The target is a DUF3717 domain-containing protein from Burkholderiales.

Target sequence: MELTVIQIESAINYWRNRSPATGDELRLCPQASALGGTYARMIYEHRSTVLLDEMDSTARDAWHVFQTACSAV

Starting antibody Fv, numbered sequentially along each chain: VH: EVQLVQSGAEVKKPGSSVKVSCKASGGTFNSYLASWVRQAPGQGLEWMGAIVLLIDITNYAQKFQGRVTITADESTSTAYMELSSLRSEDTAVYYCARSPEGGPPLGYWGQGTLVTVSS VL: NFMLTQPHSVSESPGKTVTISCTRSSGSIGSKYVQWYQQRPGSAPTTVIYEDSKRLSGVPDRFSGSIDSSSNSASLTISGLKTEDEADYYCQSVDYSTENEIFGGGTKLTVL

This is the structural model for those sequences.
């Protein structure tokens, strides 16, 4: 299954809004951070898509939670 | 059309810090990445680091790790680069560049900011 | 990080063709896109070629980019040389293992 840059951005924004940064440095939550790693790699590599299998397990789980939340509406 | 406008030239003493700004303006503008590249007199382009604008994740060249800080304020469309513990070897023109969404990597460049470090 | 090696200078007469090489030290040149930037004296760099061979809008078609897997290099070729082409040229690619933007050392083109 391939995910687009736009889909990854949407998932990142879902987690940022749901789990605001905490502490003095305003750090991302673990889920947003994991998806952020995938996003950054896509951008540096000039890729428009990524396979779910290429993502680490934290990023994949964060994506599935987001996808489930969108389907529940 | 997107334009990148940088802050003016600076003269600094060794051991001090400099912070250069780079404001993006014009048109509809989305970019993934803001990058900082410097050029010492008579030398080539040297990448310093970049920030992924959506998530504020930074990546720095090893040479500058610990001395450079790159930040962005998307509400003003401005990126910043701060270099600390300045030495005479840091005398250079400092460029910002942006990689637009769907466009060429480092597709937009600022005019450059001359930073002179002398005693 | 890999290195990108360019000749320090090249020169050629107006109307002729010049090729500027960009050799990658480790890993395949074709594994990531190569960009080419032009820098005239006193000016900021501008994009000439991106994604190995795509010209930026407004760049004359006498500029072309190519990849040679056998020599592990990229090339910028400028045909019909004009005096206005006198500039420094840089290749650039990304080292995916570090996400660093790697520049070649630059090539000064002199049009005699």
């Amino acid at each position: 299954m391939e995910l687009t840059v736009i889909q990854i951005e949407s998932a990142i924004n879902y987690w940022r809004n749901r789990s605001p940064a905490t502490g003095d440095e305003l750090r991302l939550c673990p889920q947003a951070s994991a998806l952020g790693g995938t996003y950054a790699r896509m951008i540096y590599e000039h890729r428009s898509t990524v396979l779910l299998d290429e993502m680490d397990s934290t990023a994949r789980d964060a994506w599935h939670v987001f996808q489930t939340a969108c389907s529940a509406v | 059309e997107v334009q990148l406008v940088q802050s003016g030239a600076e003269v600094k003493k060794p051991g001090s810090s400099v912070k250069v700004s780079c404001k993006a303006s014009g048109g509809t503008f989305n970019s993934y990445l803001a990058s900082w590249v410097r050029q010492a007199p008579g030398q080539g382009l040297e990448w310093m680091g970049a920030i992924v604008l959506l998530i504020d994740i930074t990546n720095y060249a090893q040479k500058f790790q610990g001395r450079v800080t790159i930040t962005a304020d998307e509400s003003t469309s401005t990126a910043y680069m701060e270099l600390s513990s300045l030495r005479s070897e840091d005398t250079a023109v400092y460029y910002c560049a942006r990689s637009p969404e769907g466009g060429p990597p480092l597709g937009y460049w600022g005019q450059g900011t001359l930073v002179t470090v002398s005693s | 990080n890999f290195m990108l090696t360019q000749p320090h200078s090249v020169s050629e007469s107006p109307g002729k063709t010049v090729t500027i090489s960009c050799t990658r030290s480790s890993g395949s040149i074709g594994s990531k896109y190569v960009q080419w930037y032009q820098q005239r004296p006193g000016s900021a760099p501008t994009t000439v070629i991106y994604e190995d061979s795509k010209r930026l809008s407004g760049v004359p078609d006498r500029f072309s980019g190519s990849i040679d897997s056998s020599s592990n290099s990229a090339s910028l070729t400028i045909s019909g040389l004009k005096t206005e082409d006198e500039a420094d040229y840089y290749c650039q690619s990304v080292d995916y293992s570090t996400e660093n933007e790697i520049f070649g050392g630059g090539t000064k083109l002199t049009v005699l």

All structures and binding changes described here are computational predictions, unconfirmed by measurement.

What would you expect heavy-chain Tyr32 to Trp to do to the strength of binding, if anything?

Result: Probably nothing, as predicted binding stays about level. In CDR-H1, Tyr32 rests against target Ile43, and the larger Trp also reaches target Val5. Elsewhere, the light chain gains a contact with target Tyr44 but loses contacts with target Arg41 and Glu45. The starting design remains the running best.

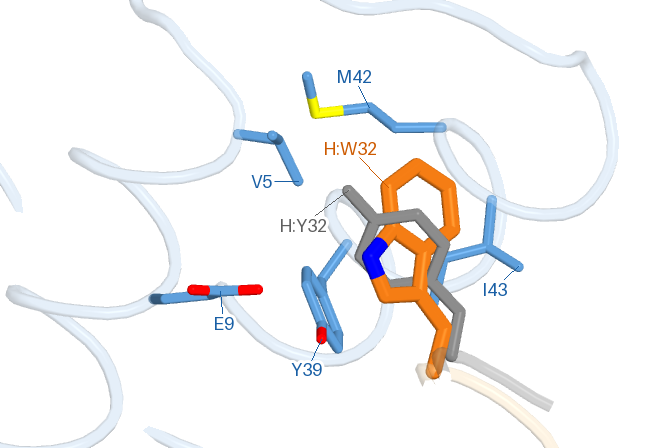
Heavy-chain Tyr32 to Trp, with the old side chain in gray, the new one in orange, and target residues including Val5 and Ile43 in blue. Here and below, any dashes link polar atoms that lie close in one sampled model; the discussion ignores those that don't recur across predictions.

Can heavy-chain Ile57 to Thr be regarded as beneficial for engagement of the target?

Result: No, it is predicted to be inconsequential and is not kept. This CDR-H2 isoleucine only grazes target Gly36, and the smaller, polar Thr makes no lasting contact, so there seems to be little to lose here.

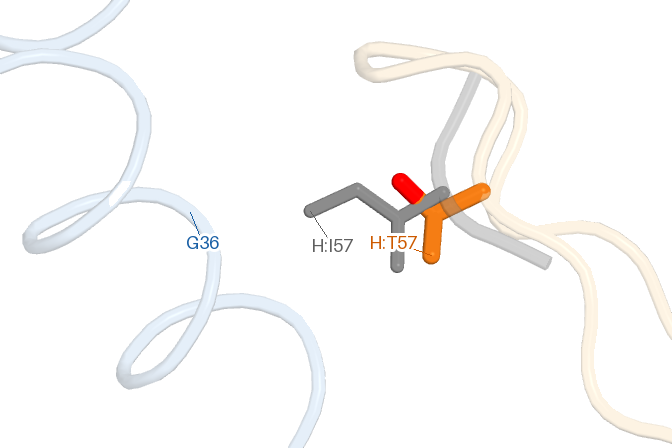
Heavy-chain Ile57 to Thr, shown with target Gly36.

Should the heavy-chain Ile57 to Tyr variant be considered a downgrade from the running best?

Result: No, it is modelled as essentially a lateral move. The ring reaches target Ala40 and Tyr44, which Ile does not, while light-chain Glu99 loses touch with target Arg41. Added contact at this position brings no evident reward, and Ile stays.

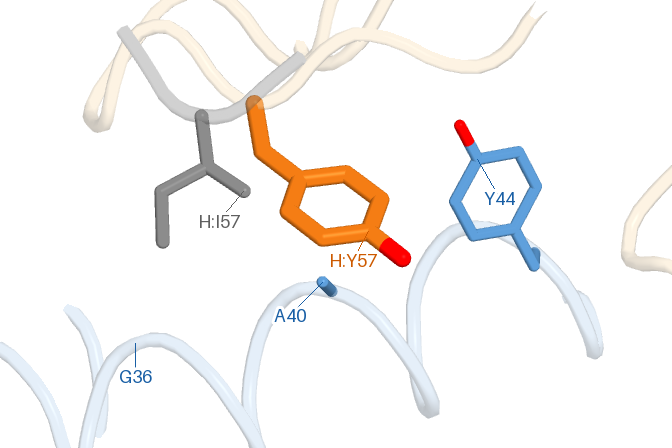
Heavy-chain Ile57 to Tyr, shown with target Gly36, Ala40 and Tyr44.

What happens to binding when the binder carries heavy-chain Asn59 to Met?

Result: Predicted binding deteriorates. In CDR-H2, Asn59 just brushes target Tyr44, whereas Met lies against both Ala40 and Tyr44. The binder also shifts and loses its light-chain contact with target Arg41, suggesting that the longer side chain fits only by disturbing the interface.

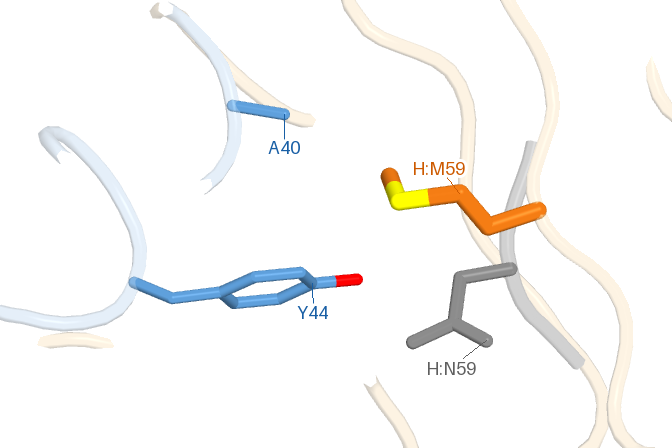
Heavy-chain Asn59 to Met, shown with target Ala40 and Tyr44.

Is heavy-chain Leu54 to Asp expected to increase affinity for the target?

Result: No; a large decrease is expected. This CDR-H2 leucine nestles against target Glu9, Ile12 and Tyr39, with a backbone hydrogen bond to target Arg16. With Asp, the binder cannot be placed reliably, so its new contacts are unknown. A likely cause is the exchange of hydrophobic packing for a negative charge beside target Glu9.

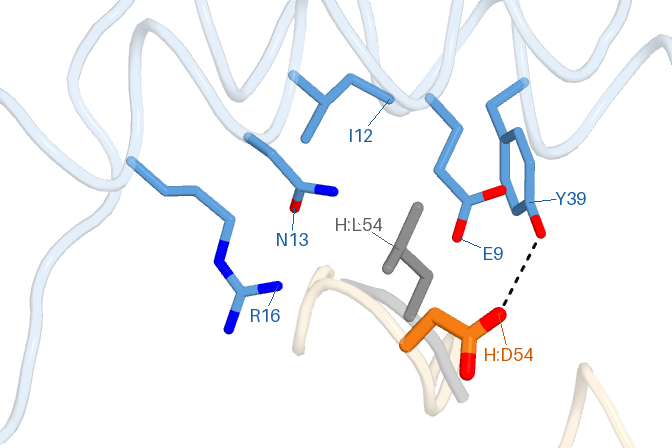
Heavy-chain Leu54 to Asp, shown with target Glu9, Ile12, Arg16 and Tyr39.

Plainly put, does light-chain Glu99 to Phe help or harm binding?

Result: It harms predicted binding. In CDR-L3, Glu99 touches target Arg41 and Tyr44 and lies near the like-charged target Glu45. Phe keeps both contacts and removes that charge, but other binder residues lose contacts with target Ala40, Glu45 and His46. Those losses may outweigh any relief from repulsion.

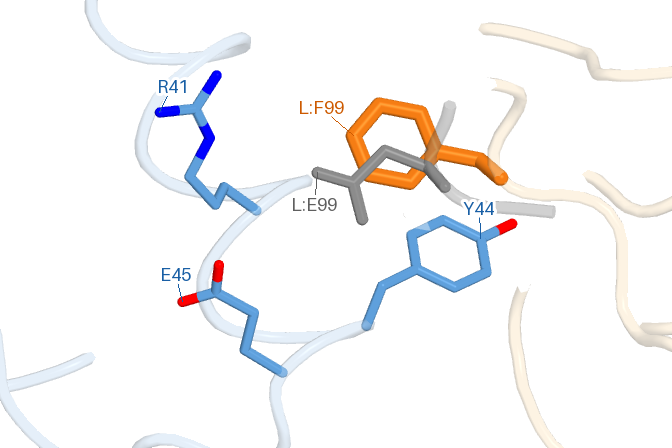
Light-chain Glu99 to Phe, shown with target Arg41, Tyr44 and Glu45.

What would you expect heavy-chain Ile55 to Tyr to do to binding strength?

Result: Weaken it greatly, according to the prediction. Ile55, in CDR-H2, fits against target Ile12, Leu28 and Gly36. The Tyr variant yields no trustworthy model of the complex, plausibly because this nonpolar patch has no room for a long ring with a polar tip.

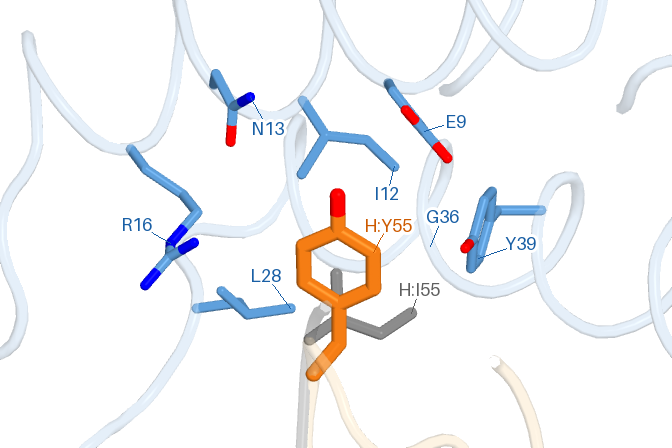
Heavy-chain Ile55 to Tyr, shown with target Ile12, Leu28, Gly36 and Tyr39.

Can heavy-chain Tyr32 to Arg be regarded as beneficial for engaging the target?

Result: Yes, it is predicted to be beneficial, and this variant becomes the running best. Arg keeps the contact with target Ile43, adds target Val5 and forms a salt bridge with target Glu9. Heavy-chain Glu101 no longer sits close to that acid, and light-chain Lys32 gains a salt bridge with target Glu45. Since Trp also reaches Val5 without benefit, charge pairing is the likelier explanation.

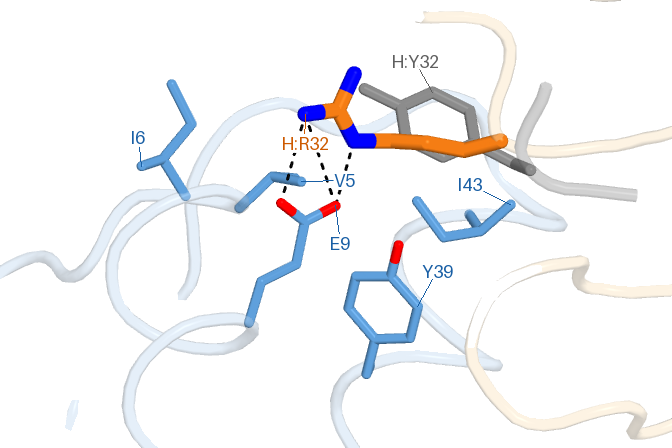
Heavy-chain Tyr32 to Arg, shown with target Val5, Glu9 and Ile43.

Should the light-chain Glu99 to Tyr variant count as a downgrade from the running best?

Result: No, it is computed to be a sideways step and is not kept. In the running best, Glu99 lies against target Tyr44 and Glu45. Tyr retains both, adds target Arg41 and hydrogen-bonds to Glu45, although the light-chain Lys32 salt bridge disappears. Its hydroxyl may explain why Tyr is tolerated where Phe is not, but the two are tried in different backgrounds.

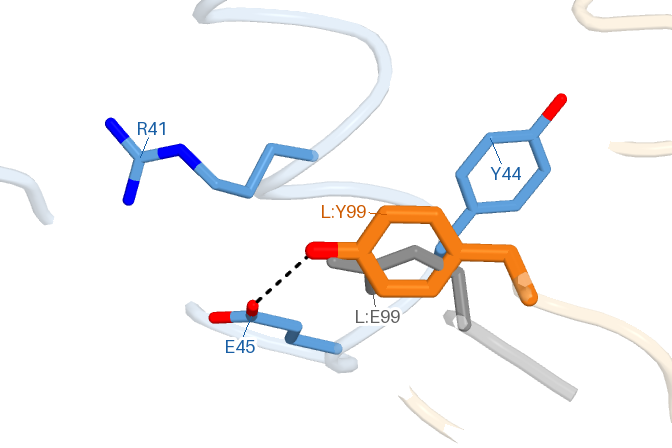
Light-chain Glu99 to Tyr, shown with target Arg41, Tyr44 and Glu45.

What happens to binding when the binder carries heavy-chain Val52 to Leu?

Result: Modelled binding deteriorates. This CDR-H2 valine sits against Tyr39, Ala40, Ile43 and Tyr44 on a target helix. Leu, although larger, loses the Tyr39 contact, and heavy-chain Glu101 is again near target Glu9. The compact valine seems to match this surface better.

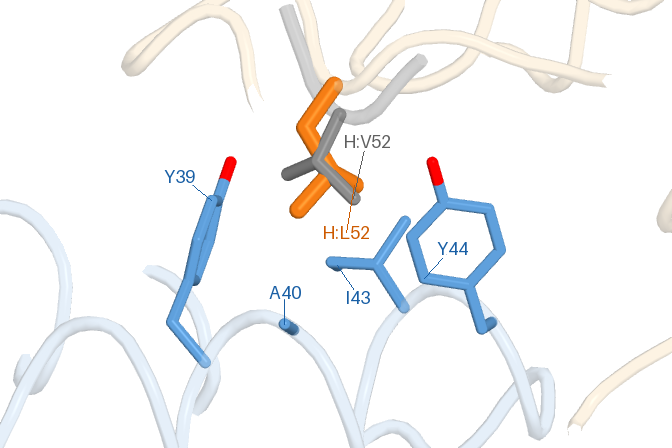
Heavy-chain Val52 to Leu, shown with target Tyr39, Ala40, Ile43 and Tyr44.

Is light-chain Lys32 to Tyr expected to increase the binder's affinity?

Result: No; little change is expected, and the edit is not kept. This CDR-L1 lysine forms a salt bridge with target Glu45, whereas Tyr has no stable partner on the target. Meanwhile, heavy-chain Ile57 picks up target Ala40. The salt bridge appears dispensable.

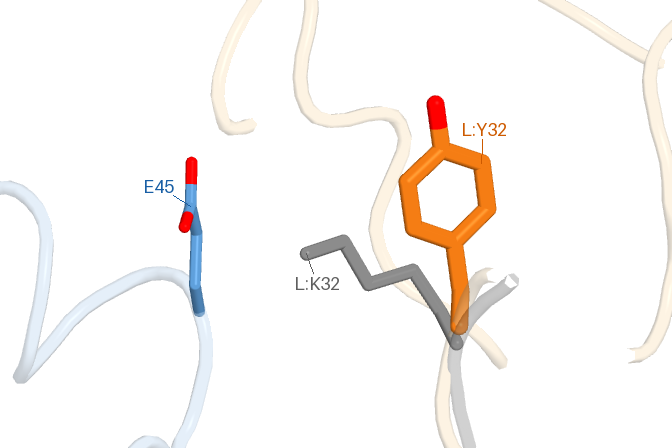
Light-chain Lys32 to Tyr, shown with target Glu45.

In plain terms, does light-chain Glu101 to Gln help or harm binding?

Result: Neither, really, in the prediction, so Glu stays. In the running best, this CDR-L3 glutamate hydrogen-bonds to target His46. Neutral Gln makes no persistent contact, which suggests that neither the bond nor the negative charge is essential.

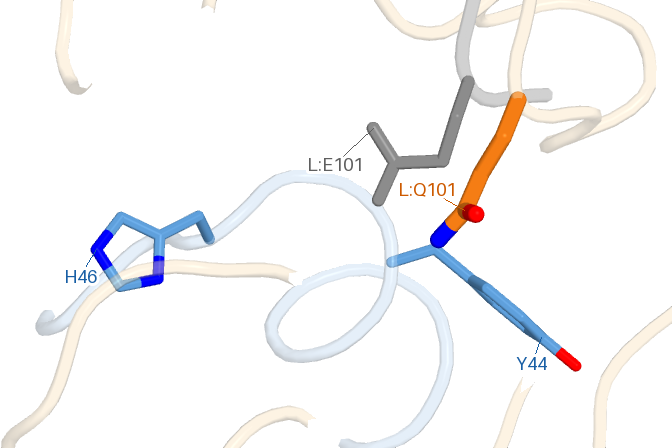
Light-chain Glu101 to Gln, shown with target Tyr44 and His46.

What, if anything, would you expect heavy-chain Leu33 to Phe to do to binding?

Result: It is expected to weaken it. In CDR-H1, Leu33 rests on target Ile43 and Tyr44, and Phe touches the same pair. The contacts alone do not explain the decline.

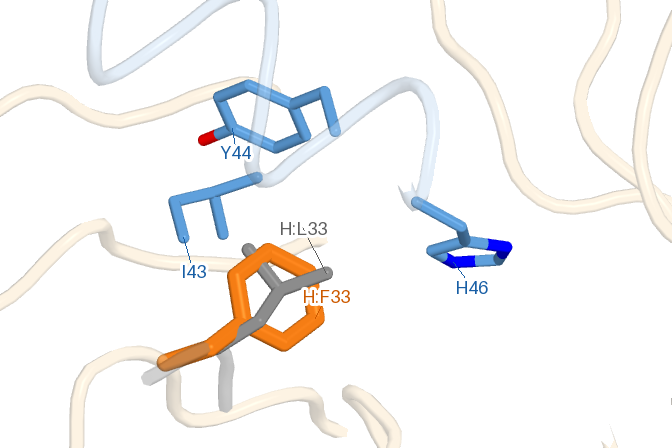
Heavy-chain Leu33 to Phe, shown with target Ile43, Tyr44 and His46.

Can heavy-chain Leu33 to Tyr be regarded as beneficial for engagement of the target?

Result: No, it is predicted to be detrimental. Tyr keeps the leucine's contacts with target Ile43 and Tyr44 and extends to target His46. As both aromatic replacements fare worse, this site may suit a smaller aliphatic side chain better than a rigid ring.

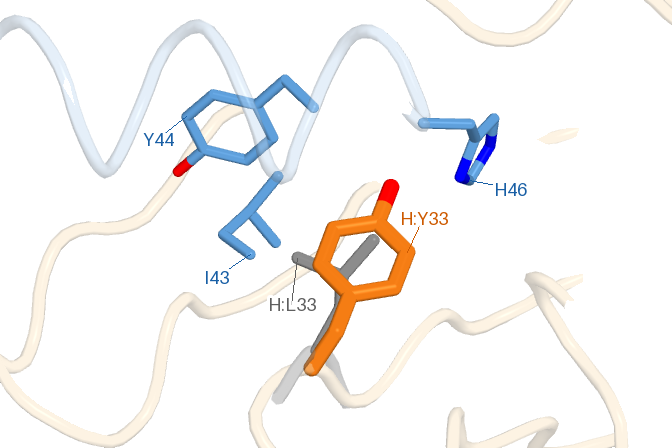
Heavy-chain Leu33 to Tyr, shown with target Ile43, Tyr44 and His46.

Should the light-chain Glu101 to Lys variant be considered a downgrade from the running best?

Result: Yes, a large predicted downgrade. The hydrogen bond to target His46 gives way to one with the backbone of target Tyr44. Gln loses the His46 bond without penalty, so the cost more probably comes from the positive charge or greater length of Lys.

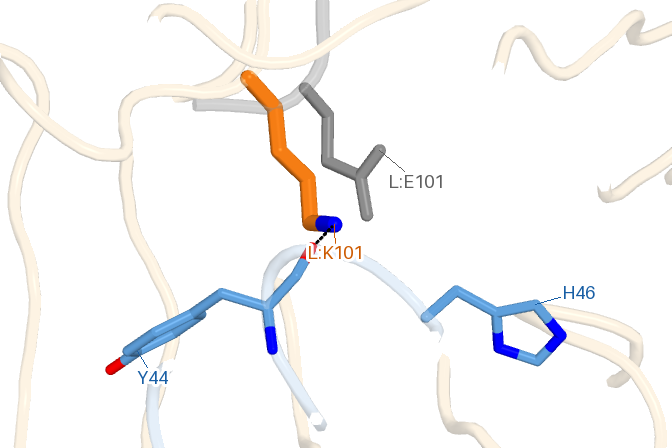
Light-chain Glu101 to Lys, shown with target Tyr44 and His46.

What happens to binding when the binder carries light-chain Glu99 to Gly?

Result: Predicted binding deteriorates sharply. Glu lies against target Tyr44 and Glu45, while Gly scarcely reaches Tyr44. The light-chain Lys32 salt bridge also goes, but the Tyr99 variant tolerates that loss. Missing side-chain packing and a more flexible loop are likelier causes.

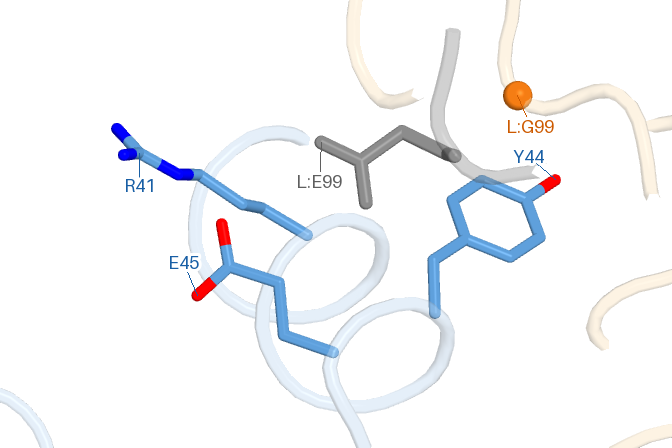
Light-chain Glu99 to Gly, shown with target Arg41, Tyr44 and Glu45.

Is light-chain Lys32 to Asn expected to increase affinity for the target?

Result: Yes, an increase is expected, and this variant becomes the running best. Asn gives up the salt bridge with target Glu45 and forms no consistent contact of its own, while heavy-chain Glu101 comes close to the like-charged target Glu9 again. These contacts do not account for the gain, especially as Tyr removes the same bridge without benefit.

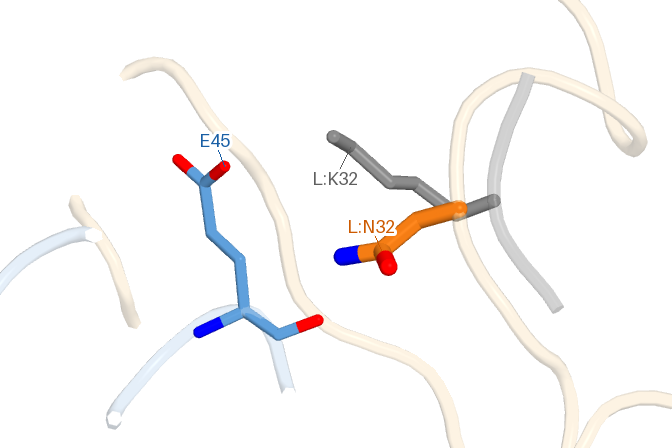
Light-chain Lys32 to Asn, shown with target Glu45.

The best design overall carries heavy-chain Tyr32 to Arg and light-chain Lys32 to Asn. It is predicted to bind far better than the starting design, and its interface is modelled with confidence.

Final sequence: VH: EVQLVQSGAEVKKPGSSVKVSCKASGGTFNSRLASWVRQAPGQGLEWMGAIVLLIDITNYAQKFQGRVTITADESTSTAYMELSSLRSEDTAVYYCARSPEGGPPLGYWGQGTLVTVSS VL: NFMLTQPHSVSESPGKTVTISCTRSSGSIGSNYVQWYQQRPGSAPTTVIYEDSKRLSGVPDRFSGSIDSSSNSASLTISGLKTEDEADYYCQSVDYSTENEIFGGGTKLTVL

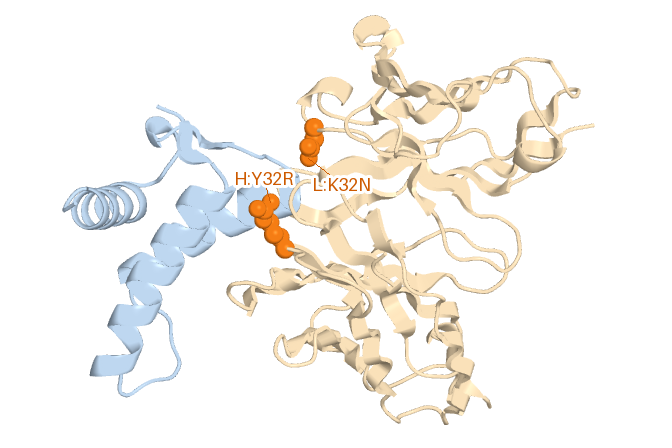
The whole final complex, with the target in pale blue, the binder in pale orange, and the side chains that differ from the start as orange spheres.

What does this target want from a binder?

The predictions favor aliphatic side chains of modest size against the target's helical surface. Heavy-chain Leu33 and Val52 cover target Ile43 and Tyr44, with Val52 also meeting Tyr39 and Ala40. Heavy-chain Leu54 and Ile55 cover the target's surface around Ile12, Gly36 and Tyr39. Beside this core, the predictions favor Arg at heavy-chain position 32, where it can both lie against target Val5 and Ile43 and pair with target Glu9.

On the light chain, Val94, Tyr96 and Glu99 meet target Tyr44 and Glu45, while light-chain Tyr33 and Glu51 join heavy-chain Pro105 around target His46. Of these, only position 99 is varied, and it does best with a substantial side chain that has a polar end, Glu or Tyr. Light-chain position 32 favors the small, neutral Asn over Lys or Tyr, and light-chain position 101 accepts Glu or Gln.

The edits to avoid most, by predicted cost, are Asp at heavy-chain 54, Tyr at heavy-chain 55, Gly at light-chain 99 and Lys at light-chain 101. Aromatic rings at heavy-chain 33, Leu at heavy-chain 52, Met at heavy-chain 59 and Phe at light-chain 99 are also disfavored, while heavy-chain 57 is indifferent to the replacements tried. Overall, the predictions favor keeping the fit of the aliphatic core and offering target Glu9 a positive partner over adding bulk to make more contacts.